The target is a BrnT family toxin from Cyanophyceae.

Target sequence: MARSRFYLDRLKSTSNVHFPIEMKYQWDNNKATGNLRKHGIDFADAVSIFKDDLAITIFDERFEEERYVTIGIDALGRVLVVVYTVRGDEIRLISARKATRKEQQQYQEG

Starting antibody Fv, numbered sequentially along each chain: VH: QVQLVQSGGGLVKPGGSLRLSCAASGFTSSGGLSSWIRQAPGKGLEWVSDISGRSGSTEYADFVKGRLTISRDNVKNSMYLHMNSLRVEDTAVYYCARIYEDYLVWGQGTLVTVSA VL: EIVMTQSPGTLSLSPGETATLSCRASQMDINELLAWYQQRRGQAPRLLIYGTSTRATDTPDRFRGSGSGTDFILTISRLEPEDFAVYYCQYLSLGGITFGQGTKLEIK

Modelled complex:
């Protein structure tokens, strides 16, 4: 893996990951408040992205607890980028934002 | 609480070798990415190398050219920078660092001086 | 590779003023894990801000980080004499760890 590659190029080479339908969702309330202020995305709304069968997921092993990044469409029709961890049947959200134009193009082309 | 403690620096002649050591304590997992970063006198911070705590995968800056090698020992909770064919321009303070939460935890720094 | 570009290279101000330091990434990253460090002469770098806007434990309130995407700002209000130092930004991206070249904040 080249250190200097664009992460959009990395998305094209990453396998999709699928989670069980009955996942539970959690988050830190301070992070959720900050995320809403910074990005305008409520974590409670963002979890609908995990129903998107066409979502793209990247795995990041560099943290003490492994992180996942999913790009997908929410129930409101927005393409979001959501960063989270997984513990058993629980998904813990870290951040959520709208995808950039380039990220939207990559999601649509995938 | 979490801490990185460095050792192994010193004075060496061009063409020489050194091994820098970095011992970790207080971390609950060996999974975080570990790095070496250096700063030459009067210069900025420069990334040198990474090693993954999980896969052991390594990455190096282009200027390394196979002269510096990163390694780890998960039993001793330590990582190393093996330095060979040292040049005067390798003179710097070398820091070890490790990803913890959303930031890097740094060691105290070790001076390496390469001079005739 | 991601290149971090800091501006200005040198900023000359008086105590009591407000400093605005800029850091731009050459390409966007998913996590926005941007950190700011202060380095006083003869000392190791000190973490001030991580995650773009979260102050590290001993960082005074007058230090504020902001930004998103590729453009990040460190604002230092009510400058104190000890704030005149070199500041580095550092990006933790999927492509790795990258440092800006530094901004020297010097007393006018």
């Amino acid at each position: 893996m080249a250190r200097s590659r664009f992460y959009l190029d990395r998305l094209k080479s990453t396998s999709n990951v699928h989670f069980p339908i009955e996942m539970k969702y959690q988050w830190d309330n301070n992070k959720a408040t900050g995320n809403l202020r910074k990005h305008g995305i409520d974590f409670a709304d963002a979890v609908s992205i995990f129903k998107d069968d066409l979502a793209i997921t990247i795995f990041d092993e560099r943290f003490e607890e492994e992180r996942y990044v999913t790009i997908g469409i929410d129930a409101l029709g927005r393409v979001l980028v959501v960063v989270y961890t997984v513990r058993g049947d629980e998904i813990r959200l870290i951040s959520a934002r709208k995808a950039t134009r380039k990220e939207q193009q990559q999601y649509q082309e995938g | 609480q979490v801490q990185l403690v460095q050792s192994g620096g010193g004075l060496v002649k061009p063409g020489g070798s050194l091994r820098l050591s970095c011992a970790a304590s207080g971390f609950t997992s060996s999974g975080g990415l570990s790095s070496w970063i250096r700063q030459a006198p009067g210069k900025g911070l420069e990334w040198v190398s990474d090693i993954s705590g999980r896969s052991g995968s390594t990455e190096y800056a282009d200027f390394v050219k196979g002269r510096l090698t990163i390694s780890r020992d998960n039993v001793k909770n330590s990582m190393y920078l093996h330095m060979n064919s040292l040049r005067v321009e390798d003179t710097a303070v070398y820091y070890c660092a490790r990803i913890y939460e959303d930031y890097l935890v740094w060691g105290q720094g070790t001076l390496v001086t390469v001079s005739a | 590779e991601i290149v971090m570009t800091q501006s200005p290279g040198t900023l000359s101000l008086s105590p009591g003023e407000t400093a605005t330091l800029s850091c731009r990434a050459s390409q966007m990253d998913i996590n926005e894990l941007l950190a700011w460090y202060q380095q006083r002469r003869g000392q190791a770098p000190r973490l001030l801000i991580y995650g773009t806007s979260t102050r590290a434990t001993d960082t005074p309130d007058r230090f504020r980080g902001s930004g998103s995407g590729t453009d990040f700002i460190l604002t230092i209000s009510r400058l104190e004499p000890e704030d005149f130092a070199v500041y580095y930004c550092q990006y933790l991206s999927l492509g790795g760890i990258t440092f800006g070249q530094g901004t020297k904040l010097e007393i006018k």

All structures here are modeled, and every effect on binding is a prediction rather than a measurement.

The variant with VL Ile30 to Tyr, Asn31 to Tyr and Gly96 to Leu is predicted to bind more tightly than the starting design. In CDR-L1, Tyr30 gives up target Tyr7 but covers more of the hydrophobic strand surface, adding Ile58 and Ile71 to Val69 and Val81, and hydrogen-bonds to Gln106. Tyr31 turns marginal contacts into packing on target Phe63, Val69 and Val83 and a hydrogen bond to Asp60. In CDR-L3, Leu96 reaches target Phe6. The added burial probably helps, though no edit is isolated. This variant becomes the template, the best design so far, on which further edits are made.

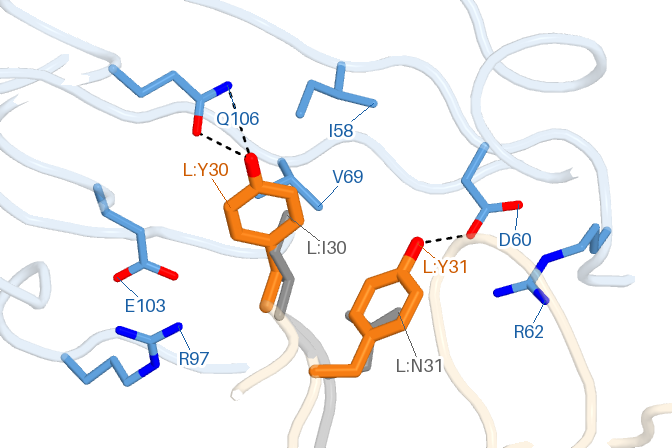
VL Ile30 to Tyr and Asn31 to Tyr near target Ile58, Asp60, Val69 and Gln106, with old side chains gray, new ones orange and target residues blue. In every panel, a dashed line is a polar contact in that particular model; the text follows the consensus of the predictions, so the two can differ.

With VH Ser55 to Asp and Ser57 to Asn, predicted binding is diminished. In CDR-H2, Ser55 hydrogen-bonds to target Glu61, whereas Asp sets a negative charge beside it. Repulsion plausibly outweighs the backbone hydrogen bond that Asn57 gains with target Arg10. The template stays.

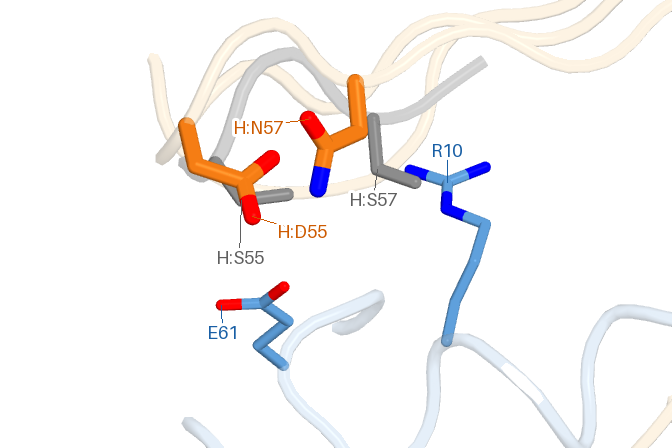
VH Ser55 to Asp and Ser57 to Asn with target Arg10 and Glu61.

VH Arg54 to Ser with VL Leu33 to Pro is expected to weaken binding greatly. Arg54 grips an acidic target loop, hydrogen-bonding to the backbone of Glu61, Phe63 and Glu64 and forming a salt bridge with Glu66. The short Ser only grazes Glu61, and Pro33 loses the packing of Leu on target Phe63. Either loss could contribute, and both edits are dropped.

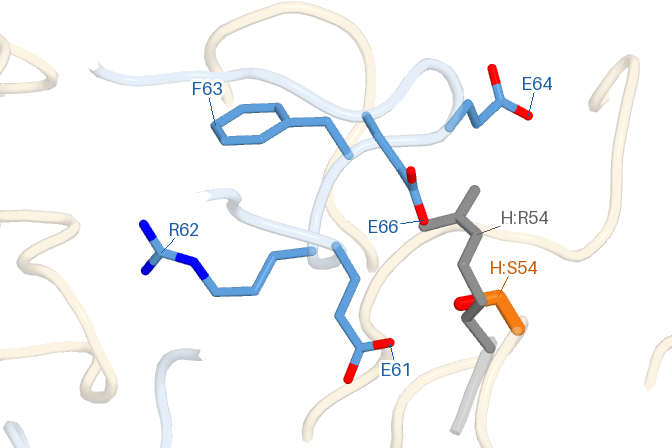
VH Arg54 to Ser beside the target loop from Glu61 to Glu66.

The variant with VH Ser55 to Arg and VL Gly95 to Lys is predicted to bind about as tightly as the template. Arg55 trades a hydrogen bond for packing on target Glu61, while Lys95 keeps the backbone hydrogen bond to target Arg10. Neither new charge finds a salt bridge, and neither edit is kept.

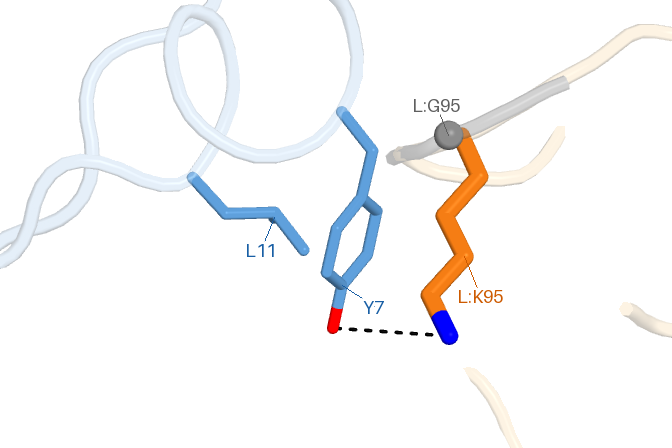
VL Gly95 to Lys with target Tyr7 and Leu11.

With VH Glu59 to Asp and VL Tyr31 to Ile, predicted binding is roughly preserved. Ile31 loses the tyrosine's hydrogen bond and packing, but the binder shifts. Asp59 leaves target Phe6 for a salt bridge with Arg3, while VL Ile2 gains target Phe6 and VL Tyr30 gains target Tyr7. These contacts may compensate. The template is unchanged.

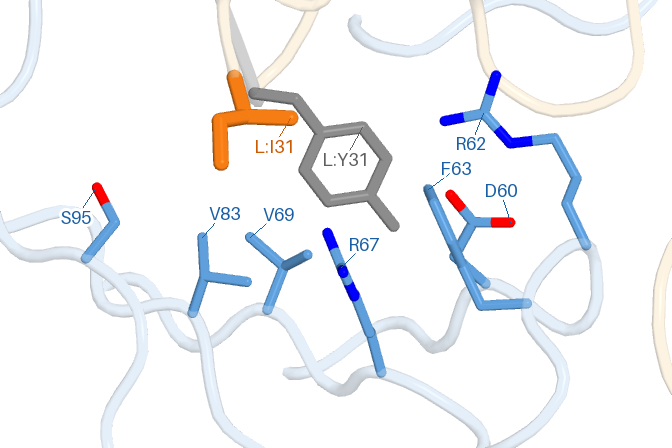
VL Tyr31 to Ile with target Asp60, Phe63, Val69, Val83 and Ser95.

Combining VH Arg54 to Asn, VH Ile99 to Leu and VL Leu94 to Phe is expected to leave binding about as is. Asn54 loses the salt bridge but still hydrogen-bonds to the backbone of target Glu61 and Phe63, which may suffice here. Leu99, in CDR-H3, packs on target Phe63 as Ile does, and Phe94 exchanges target Asp60 for Ile58. None is carried forward.

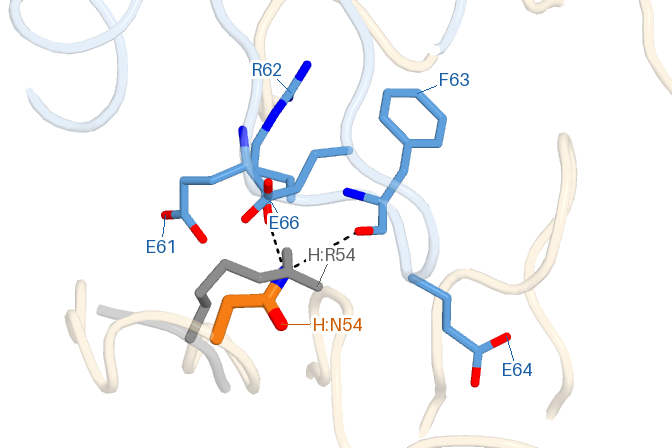
VH Arg54 to Asn with target Glu61, Phe63, Glu64 and Glu66.

The variant with VH Ser29 to Asp, Arg54 to Lys and Tyr100 to Phe roughly matches the template in predicted binding. Lys54 keeps the salt bridge to target Glu66 and the hydrogen bonds to the Phe63 and Glu64 backbone, apparently a fair substitute for Arg. Asp29 and Phe100 loosen contact with target Glu64 at little evident cost. The template is retained.

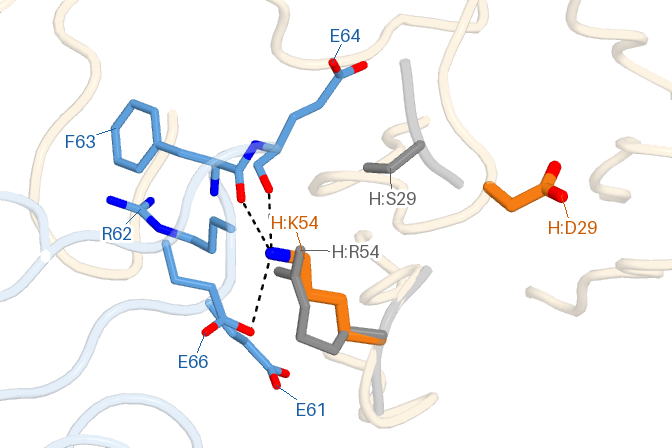
VH Arg54 to Lys and Ser29 to Asp with target Glu61, Phe63, Glu64 and Glu66.

With VH Glu59 to Asp and VL Tyr31 to Thr, predicted binding is sharply diminished. Thr31 retains only target Val83 of the tyrosine's partners, and Asp59 makes no lasting contact. Unlike the Ile31 variant, which also carries Asp59, this one gains little in return, which may explain the difference. It is discarded.

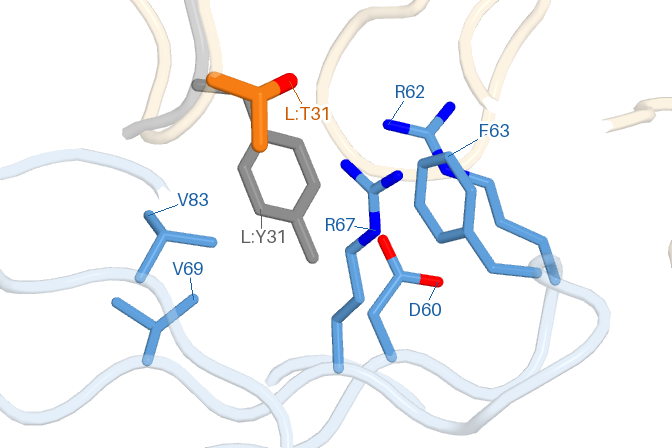
VL Tyr31 to Thr with target Asp60, Phe63, Val69 and Val83.

VH Leu33 to Tyr with VL Asp29 to Tyr and Tyr30 to Arg is expected to weaken binding greatly. In the template, VH Leu33 packs on target Arg10 and Arg62, and VL Asp29 makes a backbone hydrogen bond to target Arg97. The variant has no reliable modeled placement, so its contacts cannot be read. A charged Arg30 on the hydrophobic strands is one possible cause. The template stands.

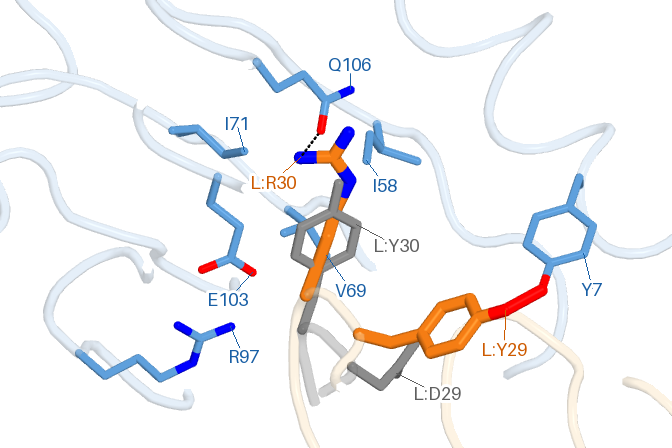
VL Tyr30 to Arg and Asp29 to Tyr with target Ile58, Val69, Ile71 and Arg97.

The variant with VH Leu33 to Tyr, VL Met28 to Phe and VL Tyr31 to Lys is predicted to bind far less tightly than the template. Lys31 replaces the tyrosine's contacts with a probably repulsive approach to target Arg67. Phe28 moves from target Arg97 and Thr100 to Tyr7 and Glu103, while Tyr33 keeps the backbone hydrogen bond to target Arg62. The binder shifts, and VH Arg54 loses its salt bridge. No edit is kept.

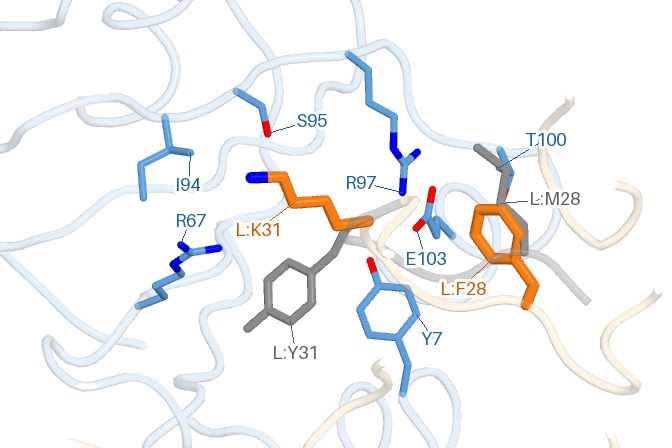
VL Tyr31 to Lys and Met28 to Phe with target Tyr7, Arg67, Arg97 and Glu103.

With VL Tyr30 to Leu, Leu92 to Tyr and Gly95 to Leu, predicted binding is diminished. Leu30 keeps target Val69 and Val81 and gains Tyr7, but loses Ile58, Ile71, Glu103 and Gln106. Tyr92 packs on target Phe63 as before, and Leu95 packs on target Phe6 and Arg10. The shorter reach at position 30 is a likely cost, and the template stays.

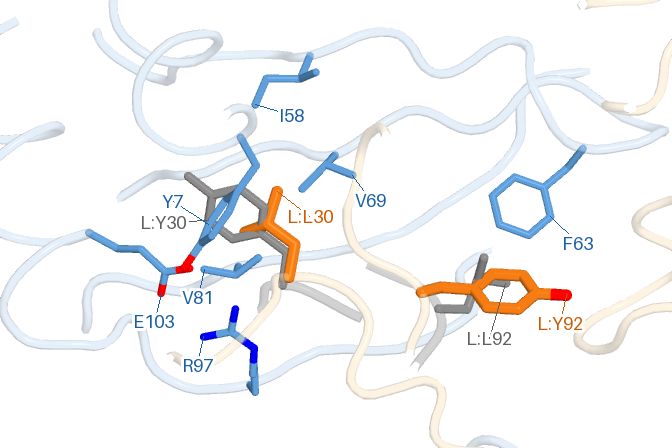
VL Tyr30 to Leu and Leu92 to Tyr with target Tyr7, Ile58, Phe63 and Val69.

VL Tyr30 to Ile with Gly95 to Arg is expected to weaken binding. Ile30 makes the same contacts as Leu30, and Arg95 loses the backbone hydrogen bond to target Arg10. Both aliphatic replacements thus point toward Tyr at position 30, although neither is tested alone. These edits are dropped.

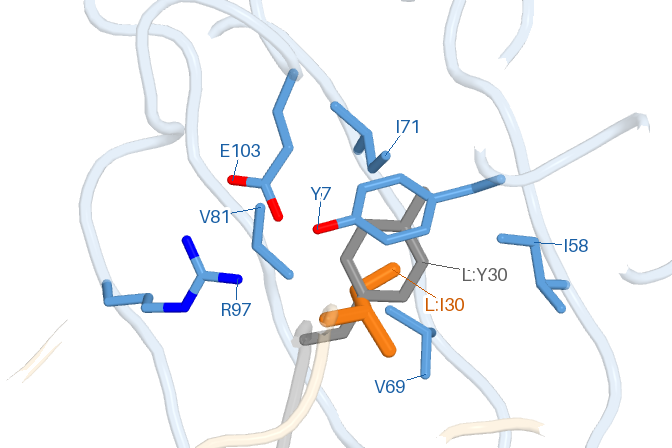
VL Tyr30 to Ile with target Tyr7, Ile58, Val69, Ile71 and Val81.

The variant with VH Gly31 to Ser and VL Leu94 to Ile is predicted to bind more tightly than the template. Ser31, in CDR-H1, only brushes target Glu61 through Glu64. Ile94 keeps target Leu11 and exchanges Asp60 for Ile58, a better partner for a nonpolar side chain. Phe94 makes that exchange too without an overall gain, so the contacts explain the result only partly. This variant becomes the template.

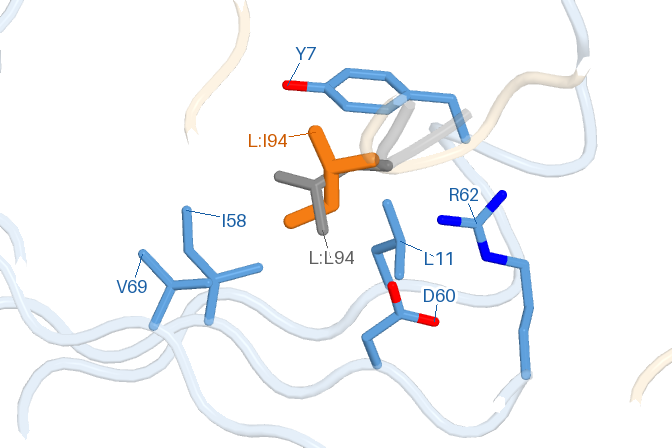
VL Leu94 to Ile with target Leu11, Ile58 and Asp60.

With VH Ser57 to Lys, VH Ile99 to Leu and VL Leu96 to Phe, predicted binding is enhanced. Lys57 gives up a backbone hydrogen bond to target Arg10 and lies loosely by Glu61, while Leu99 keeps the packing on target Arg62 and Phe63. Phe96 packs on target Phe6, where Leu in this template instead makes a backbone hydrogen bond to Arg62. Aromatic packing may help, as may a new backbone hydrogen bond from VH Ser55 to target Glu61. All three edits enter the template.

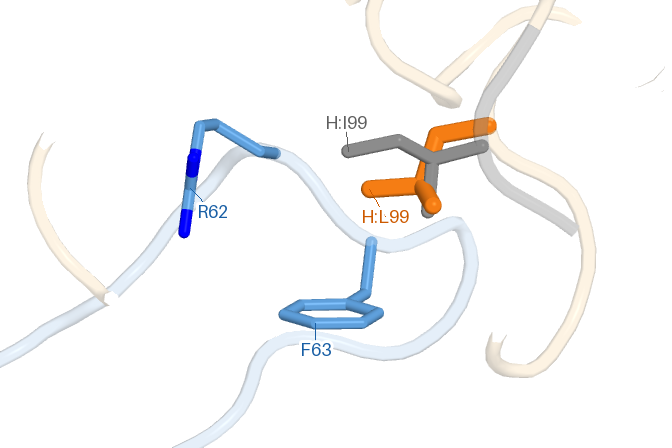
VH Ile99 to Leu with target Arg62 and Phe63.

Combining VH Asp50 to Val, Arg54 to Asn and Glu59 to Ile is expected to weaken binding greatly. Val50 gains target Phe6, and Ile59 moves from Phe6 to target Leu8. Asn54 bonds only to target Glu66 and, unlike in the earlier Asn54 variant, holds none of the loop backbone. That loss may matter more than the lost charge. The template is unchanged.

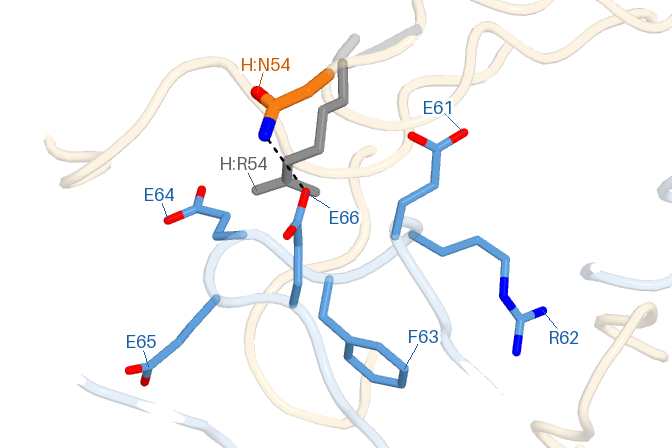
VH Arg54 to Asn beside target Glu61 through Glu66.

The variant with VL Tyr31 to Leu and Thr98 to Leu is predicted to bind far less tightly than the template. Leu31 still packs on target Phe63 and Val83 but loses Val69 and the hydrogen bond to Asp60. Position 98 has no stable target contact either way, so the tyrosine's loss is the likelier cause. Neither edit is kept.

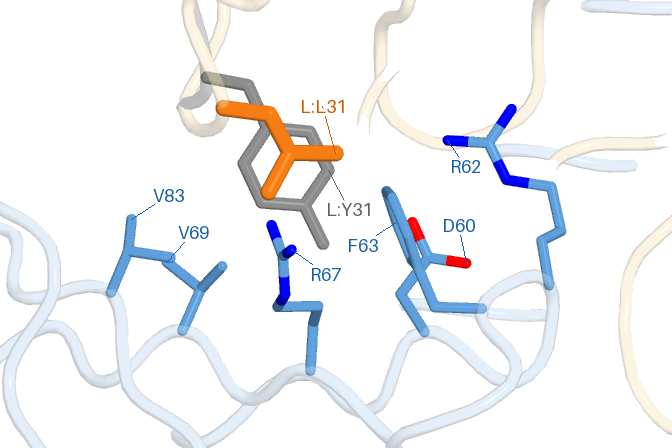
VL Tyr31 to Leu with target Asp60, Phe63, Val69 and Val83.

The best design is the last template, with VH Ser31, Lys57 and Leu99 and VL Tyr30, Tyr31, Ile94 and Phe96. It has a confidently modeled interface and is predicted to bind far better than the starting design.

Final sequence: VH: QVQLVQSGGGLVKPGGSLRLSCAASGFTSSSGLSSWIRQAPGKGLEWVSDISGRSGKTEYADFVKGRLTISRDNVKNSMYLHMNSLRVEDTAVYYCARLYEDYLVWGQGTLVTVSA VL: EIVMTQSPGTLSLSPGETATLSCRASQMDYYELLAWYQQRRGQAPRLLIYGTSTRATDTPDRFRGSGSGTDFILTISRLEPEDFAVYYCQYLSIGFITFGQGTKLEIK

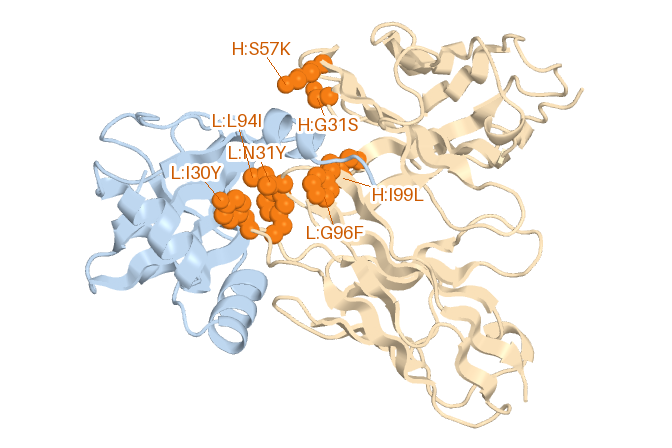
The final complex, with the target pale blue, the binder pale orange and side chains that differ from the start as orange spheres.

The predictions favor tyrosines at VL 30 and 31, whose rings cover the target's hydrophobic strands while reaching polar partners, Gln106 and Asp60. Nonpolar side chains at VL 33, VL 92 and VH 99 meet target Phe63, with VL Ile94 on target Ile58 and VL Phe96 on target Phe6. The acidic target loop from Glu61 to Glu66 favors a donor at VH 54 that reaches its backbone, Arg or Lys most consistently, and a hydroxyl at VH 55 suits Glu61. The models disfavor variants with an acid beside target Glu61, a positive charge at VL 30 or 31, or a residue at VH 54 that lets go of the loop backbone. Smaller replacements for either tyrosine also fare poorly, except in the shifted Ile31 variant. Because the edits come in groups, each of these preferences remains an inference.